# A nanobody interface with ribonuclease VapC

The starting design is a nanobody that rests all three of its binding loops (CDRs) on a largely helical face of ribonuclease VapC from the Bacteroidota/Chlorobiota group. All structures and outcomes here are computed predictions, and none comes from an experiment.

Target sequence: MSVRNVVLDSSAWIEYILDGPNAGEYAKALQAPAERIIVPTVCIFEVYRSIERIVSVKEALAVTMSMQTFTVDILSEGRAREAAMISRTHALSTADAVIYATALAHNADLLTQDADFMKLPSVRYFKRSR

Starting nanobody: EVQLVESGGGLVQPGGSLRLSCAASGYIFRSPVIGWYRQAPGKGREFVAAIDRYGGTKYADSVKGRFTISRDNSKNTVYLQMNSLRAEDTAVYYCAALFFLGAPPAYWGQGTQVTVSS

Here is the predicted structure of the unmutated complex.
């Protein structure tokens, strides 16, 4: 009951992979059992696109294949409707609303460095360093 | 291109010790996790130990208490200290790069032979 699942937003995945300033916080969260780490498929899309641009197609494929070690959450029709309501209510982009809806559906904490999530329930916000 | 180069293998008597090293190079970003796997003759590769950039570790049950993994991020090098070696530890030991603790390896080294024999 008290053990919560974890969702990282796309910027958190990328921060972990690229060893950014908050990578240690995300690495700690990723030590949880693999079944408790929930990966929305939109994060796979965004991580692939970012790593492909920054590094290569080969690395983008390798990283996103490794993310499938965790619990992948495919965007269902019901989740899409929930995300639409969330997007309107909290003024979130489509991707952000899908990610947050996924976190809520899985009783998960959302780990993020995106200030758009900062004041929402079940969010663990990490301020980005410059 | 990612390159993983193992060293430190050799012949040792039962009860002895060896220290394996894995030097990583050619990586555009530092590998999040480096691990050791081993393959005995006629068997598949089995997990031994892994360490992330921040000191998180995992060990196979068969090596807990005898093997210690450590990492020097300034040298991009991971070490496997193997104590109280047994004949069953005889294998080719491979360094591997992973993105996450518990994930399958993405990249492999060429391996180093460890032989425990009298």
């Amino acid at each position: 009951m008290s053990v919560r699942n974890v969702v990282l937003d796309s910027s958190a995945w990328i921060e972990y992979i690229l060893d950014g300033p908050n990578a240690g916080e995300y690495a700690k969260a990723l030590q949880a059992p693999a079944e408790r780490i929930i990966v929305p498929t939109v994060c796979i899309f965004e991580v692939y696109r970012s790593i492909e641009r920054i590094v290569s197609v080969k690395e983008a494929l390798a990283v996103t294949m490794s993310m499938q070690t965790f619990t992948v959450d495919i965007l269902s029709e019901g989740r899409a409707r929930e995300a639409a309501m969330i997007s309107r209510t909290h003024a979130l982009s489509t991707a952000d609303a899908v990610i947050y809806a996924t976190a809520l559906a899985h009783n998960a904490d959302l780990l993020t460095q995106d200030a758009d999530f900062m004041k929402l329930p079940s969010v663990r916000y990490f301020k980005r360093s410059r | 291109e990612v390159q993983l180069v193992e060293s430190g293998g050799g012949l040792v008597q039962p009860g002895g010790s060896l220290r394996l090293s894995c030097a990583a190079s050619g990586y555009i970003f530092r590998s999040p996790v480096i691990g050791w796997y081993r393959q005995a003759p006629g068997k598949g590769r089995e997990f031994v130990a892994a360490i992330d950039r921040y000191g998180g570790t995992k060990y196979a049950d068969s090596v807990k208490g005898r093997f210690t993994i450590s990492r020097d991020n300034s040298k991009n090098t991971v070490y496997l200290q193997m104590n109280s070696l047994r004949a069953e530890d005889t294998a080719v030991y491979y360094c591997a790069a992973l993105f996450f603790l518990g994930a399958p390896p993405a990249y492999w080294g060429q391996g180093t032979q460890v032989t425990v024999s009298s």

Numbering is sequential along each chain, with no antibody scheme. Target residues are labelled as such, and all others belong to the nanobody.

In CDR1, F29 lies against target I17 and L18, P32 meets target Y16, and R30 forms a salt bridge with target D19. In CDR2, R53 and Y54 engage the same aspartate, while D52 hydrogen-bonds to target Q31. CDR3 sets F99 and F100 on a mostly hydrophobic patch that includes target W13, Y16, V63 and F70, and Y107 hydrogen-bonds to target E59. Each mutant is made from, and compared with, the best design so far, called the incumbent.

## The edge around target Q31

The first mutant combines D52→A and G56→F, and it ranks worse than the starting design. F56 lies across target A27, K28 and Q31, but A52 gives up the hydrogen bond to target Q31, and F29 leaves target I17. The added packing apparently does not repay these losses.

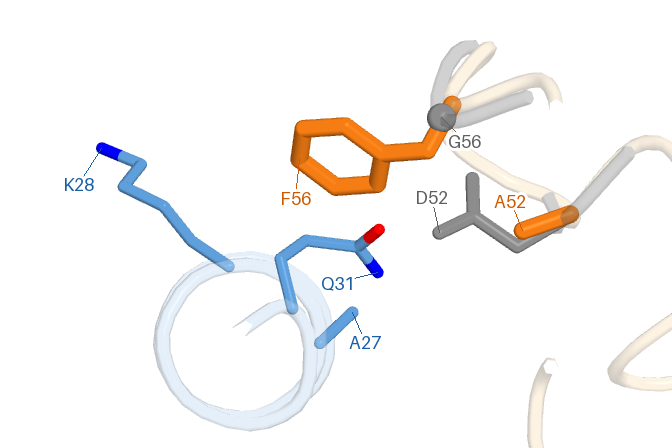
G56→F and D52→A beside target A27, K28 and Q31, with old side chains in gray, new ones in orange and target residues in blue. Throughout, dashed lines are the polar contacts of just the one model drawn; only those that persist from model to model count as bonds in the text.

L98→G with G102→N is predicted to strengthen binding. G102 only grazes target T69, whereas N102 hydrogen-bonds to the backbone of target Q31 and A32. Nearby, A103 moves from target T69 to target F70, and P104 takes its place. An amide suits exposed backbone where a helix ends, but G98 may also help by reshaping the loop, although position 98 makes no lasting contact before or after. This mutant becomes the incumbent.

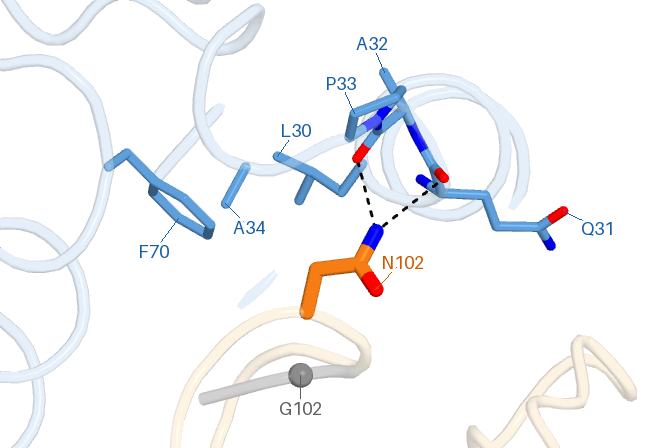
G102→N beside target L30 through A34 and F70.

Pairing R53→S with N102→G lowers predicted affinity. Serine cannot keep the salt bridge to target D19, and glycine surrenders the backbone hydrogen bonds just gained. R30 and S31 add contacts with target D19, seemingly without making up the difference.

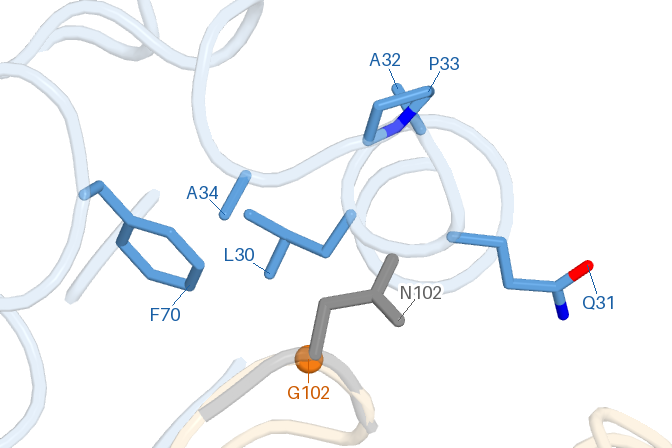
N102→G near target Q31, A32, A34 and F70.

## The helix end at target Y16 and the adjoining hydrophobic patch

A CDR1 mutant carrying I28→T, F29→I and P32→L comes out ahead in the prediction. I29 settles against target I17 and E59, which F29 only skims in the incumbent. T28 stays peripheral, L32 drops the proline's contact with target Y16, and F99 and F100 release target I17. The unchanged S31 now lies against target Y16 and hydrogen-bonds to the backbone of target Y16 and I17, suggesting that the loop as a whole sits better. All three mutations pass into the new incumbent.

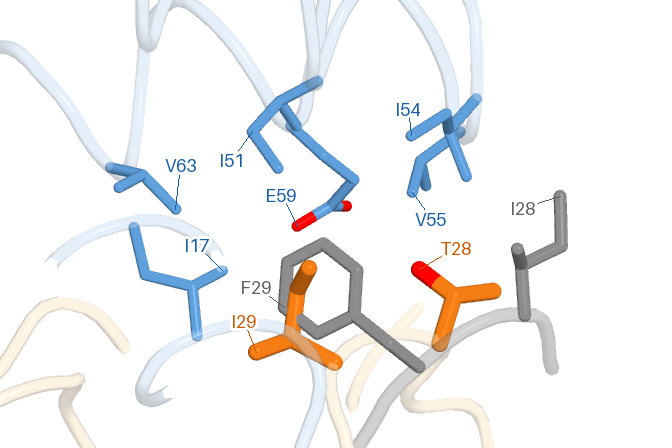
F29→I and I28→T near target I17, V55, E59 and V63.

With Y54→W and P104→N, the design ranks worse. Tryptophan still covers target Y16, A23, G24 and A27, but it lacks the tyrosine hydroxyl and no longer bonds to target D19. N104 only brushes target T69, on which the proline rests. Either loss could account for the result.

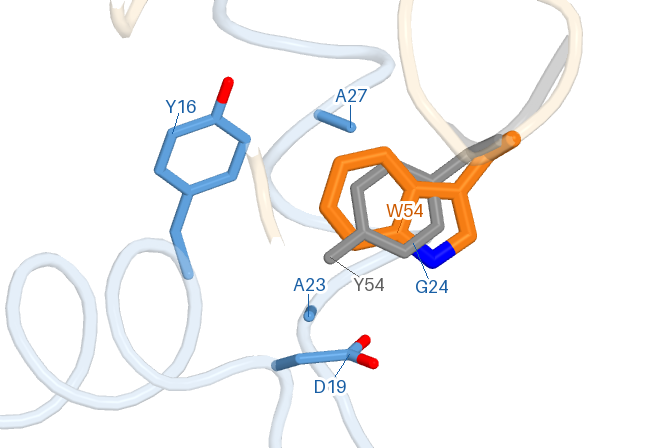
Y54→W against target Y16, D19, A23, G24 and A27.

The combination of S31→V, F100→L and N102→D falls far behind in the prediction. V31 and D102 both lose their hydrogen bonds to target backbone, plausibly because neither side chain can donate one. L100 keeps target Y16, S66 and F70 but no longer reaches target W13, L30 and M67. Three sites suffer at once, so the cost cannot be assigned to one.

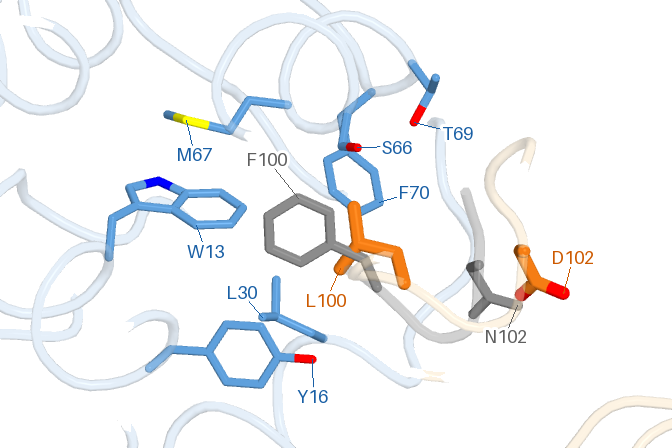
F100→L and N102→D with target W13, Y16, L30, M67 and F70.

Y54→M, N102→F and A103→V together are predicted to weaken binding greatly. M54 retains only target G24 from the tyrosine's broad footprint, and F102 leans on target Q31 without hydrogen bonding. V103 spreads over target S66, T69 and F70, but R30 loses its salt bridge. Extra hydrophobic surface appears a poor exchange for the lost ring and polar bonds.

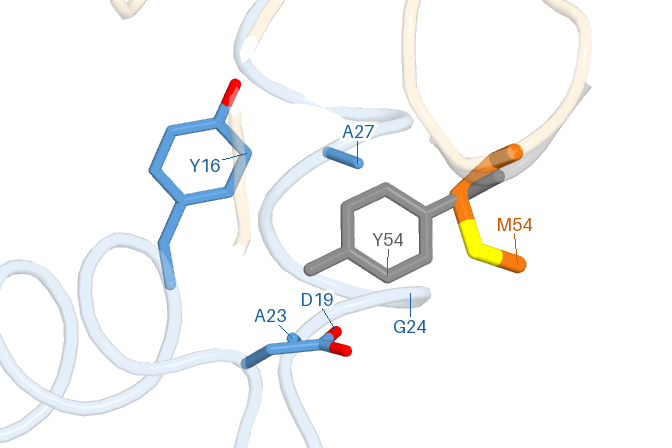
Y54→M beside target Y16, D19, A23, G24 and A27.

For S31→L with Y107→L, predicted affinity is far lower. L31 touches target D19 instead of bonding to the backbone of target Y16 and I17, and L107 loses the hydrogen bond to target E59. Both mutations remove a hydroxyl that has a polar partner, which probably outweighs the new contacts between R53 and target Y16.

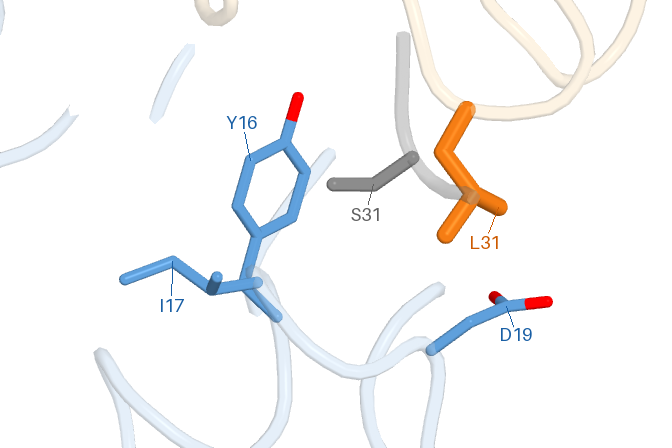
S31→L near target Y16, I17 and D19.

The mutant with S31→M and F100→V ranks worse. M31 finds no stable partner, and the small V100 holds only target L30 and F70. L32 and F99 pick up contacts with target I17, while Y54 packs less broadly. The likely costs are the missing serine hydrogen bonds and an incompletely covered hydrophobic patch.

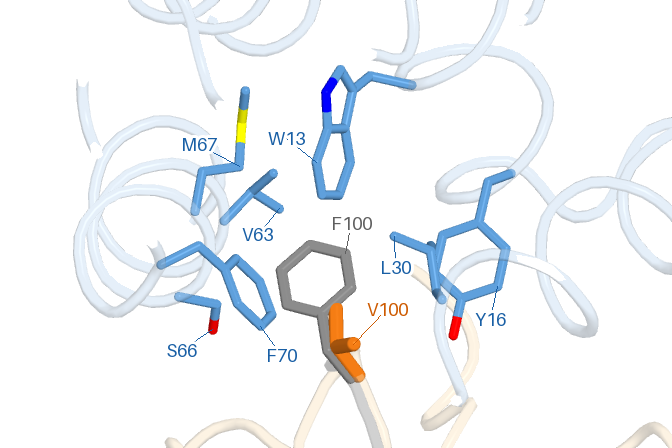
F100→V among target W13, Y16, L30, M67 and F70.

Y54→M with F99→W is predicted to diminish binding sharply. W99 preserves the phenylalanine's contacts and adds target I17, but I29 loses that same residue and S31 separates from target Y16. M54 touches only target A27. Both mutants containing M54 fare very poorly, consistent with a need for tyrosine here, though neither tests that mutation alone.

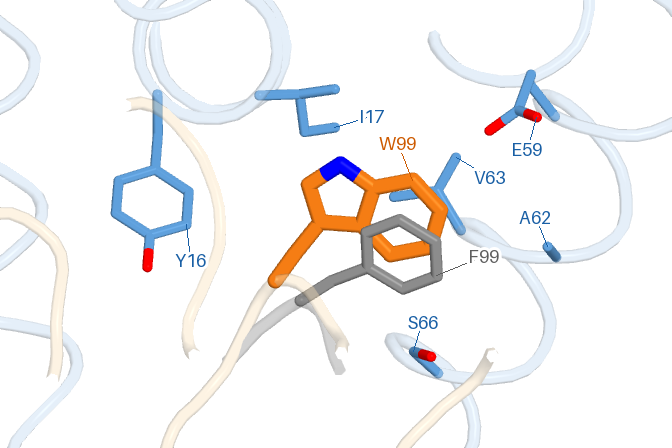
F99→W beside target Y16, I17, A62 and V63.

## The acidic sites at target D19 and E59 and the surface between them

Introducing V33→W, R53→H and Y107→F leaves the design far behind in the prediction. W33 gains no lasting contact despite its size. H53 replaces the salt bridge to target D19 with a hydrogen bond, and F107, lacking a hydroxyl, lets go of target E59. Poorer pairing with both acidic residues is a reasonable explanation, although tryptophan may also disturb the nanobody itself.

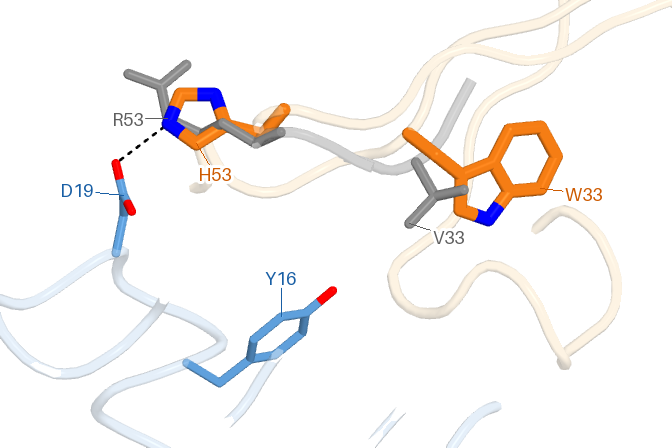
R53→H and V33→W with target Y16 and D19.

I29→T with F100→H ranks far worse. The mutant cannot be placed reliably on the target, so its contacts offer no explanation. Both mutations make a packing side chain more polar, and histidine may be ill suited to the hydrophobic patch that F100 occupies in the incumbent.

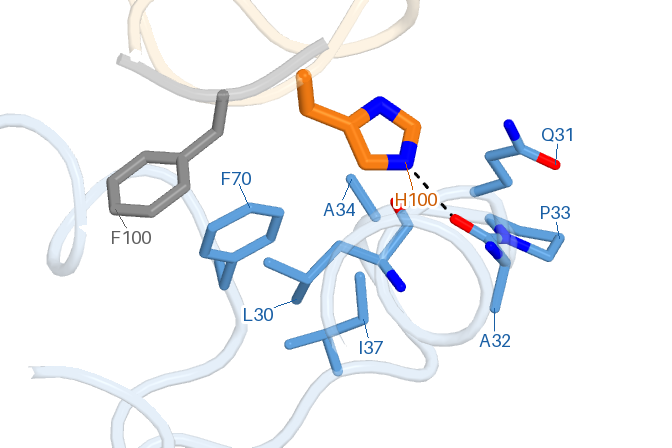
F100→H with target L30 through A34, I37 and F70.

R53→S and N102→G recur, now on the incumbent with the altered CDR1, and predicted affinity is again lower. The R53 salt bridge to target D19 disappears, as do the bonds to the backbone of target Q31 and A32. The changes in CDR1 do not seem to make this pair dispensable.

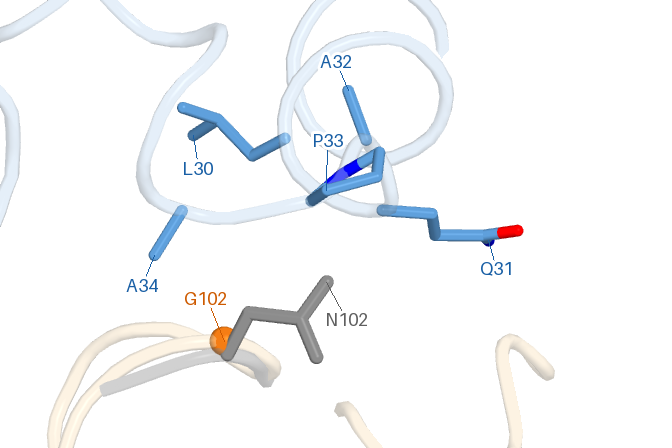
N102→G alongside target L30 through A34.

A mutant bearing T28→Y and F99→W comes out behind in the prediction. Y28 gains target L18 and V55, and W99 again reaches target I17. As in the other W99 mutant, I29 loses target I17 and S31 loses its bond to target Y16; here the R30 salt bridge also breaks. The repetition suggests that the larger ring crowds CDR1.

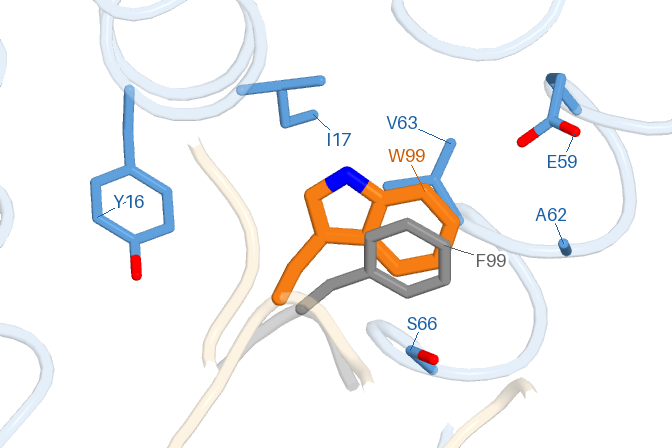
F99→W near target Y16, I17, E59, A62 and V63.

F99→V with A103→V gives much lower predicted affinity. V99 keeps its backbone hydrogen bond to target Y16 but no longer covers target A62 and V63, while V103 adds target T69. S31 parts from target Y16, and R30 leaves target D19 to lie by target E59, near the like charge of target K58. A smaller side chain at position 99 may let the interface shift unfavorably.

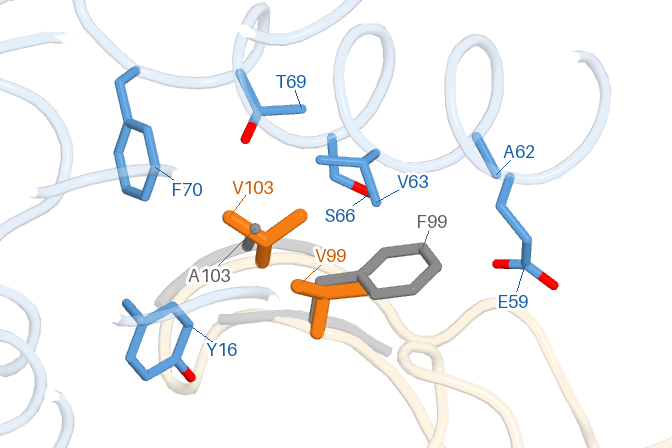
F99→V and A103→V with target Y16, A62, V63, T69 and F70.

Together, R30→S, G56→S and N102→G are predicted to weaken binding. S56 gains packing and a hydrogen bond with target Q31. However, S30 cannot form the salt bridge to target D19, G102 lacks the asparagine's bonds to target backbone, and S31 and Y54 each lose part of their hold on target Y16. The new serine contact appears too little to compensate.

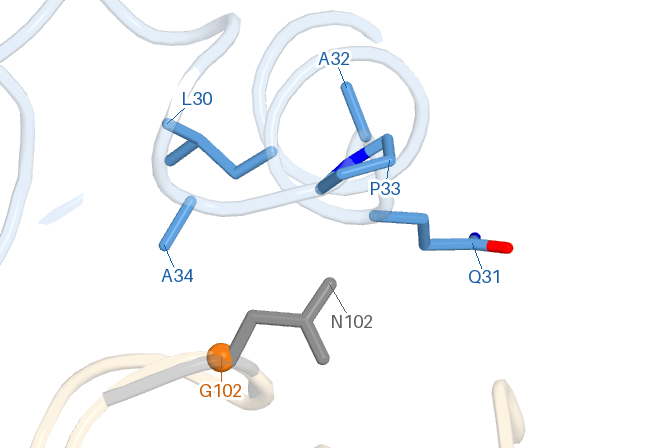
N102→G next to target Q31, A32 and A34.

## The resulting interface

The best design is the fourth mutant, which carries I28→T, F29→I, P32→L, L98→G and G102→N. It ranks far better than the starting design, and its interface is predicted with confidence.

Final nanobody: EVQLVESGGGLVQPGGSLRLSCAASGYTIRSLVIGWYRQAPGKGREFVAAIDRYGGTKYADSVKGRFTISRDNSKNTVYLQMNSLRAEDTAVYYCAAGFFLNAPPAYWGQGTQVTVSS

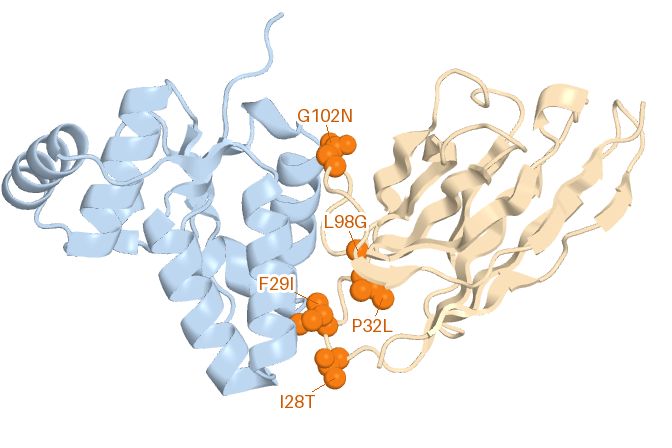
The whole final complex, with the target in pale blue, the nanobody in pale orange and side chains that differ from the start as orange spheres.

Because every mutant changes several positions, preferences at single sites are inferences. At the center, the predictions favor two phenylalanines: F100 on the patch around target W13, Y16, L30, M67 and F70, and F99 over target A62 and V63. Mutants with smaller or more polar side chains at these positions rank worse, as do those with tryptophan at 99. Compact nonpolar residues line the margins, with I29 on target I17, A103 on target F70 and P104 on target T69.

Around this center, the predictions favor specific polar partners. S31 and N102 supply small hydrogen-bonding side chains for target backbone at two helix ends. Target D19 is best met by the positive charges of R30 and R53 and by Y54, whose ring also covers the neighboring helix. Y107 offers a hydroxyl to target E59.

The predictions disfavor replacing these polar groups with hydrophobic ones, removing the arginine charges, or adding bulk at the expense of existing hydrogen bonds. Both favorable mutants also alter residues with no lasting target contact, so loop shape deserves attention alongside the side chains that touch the target.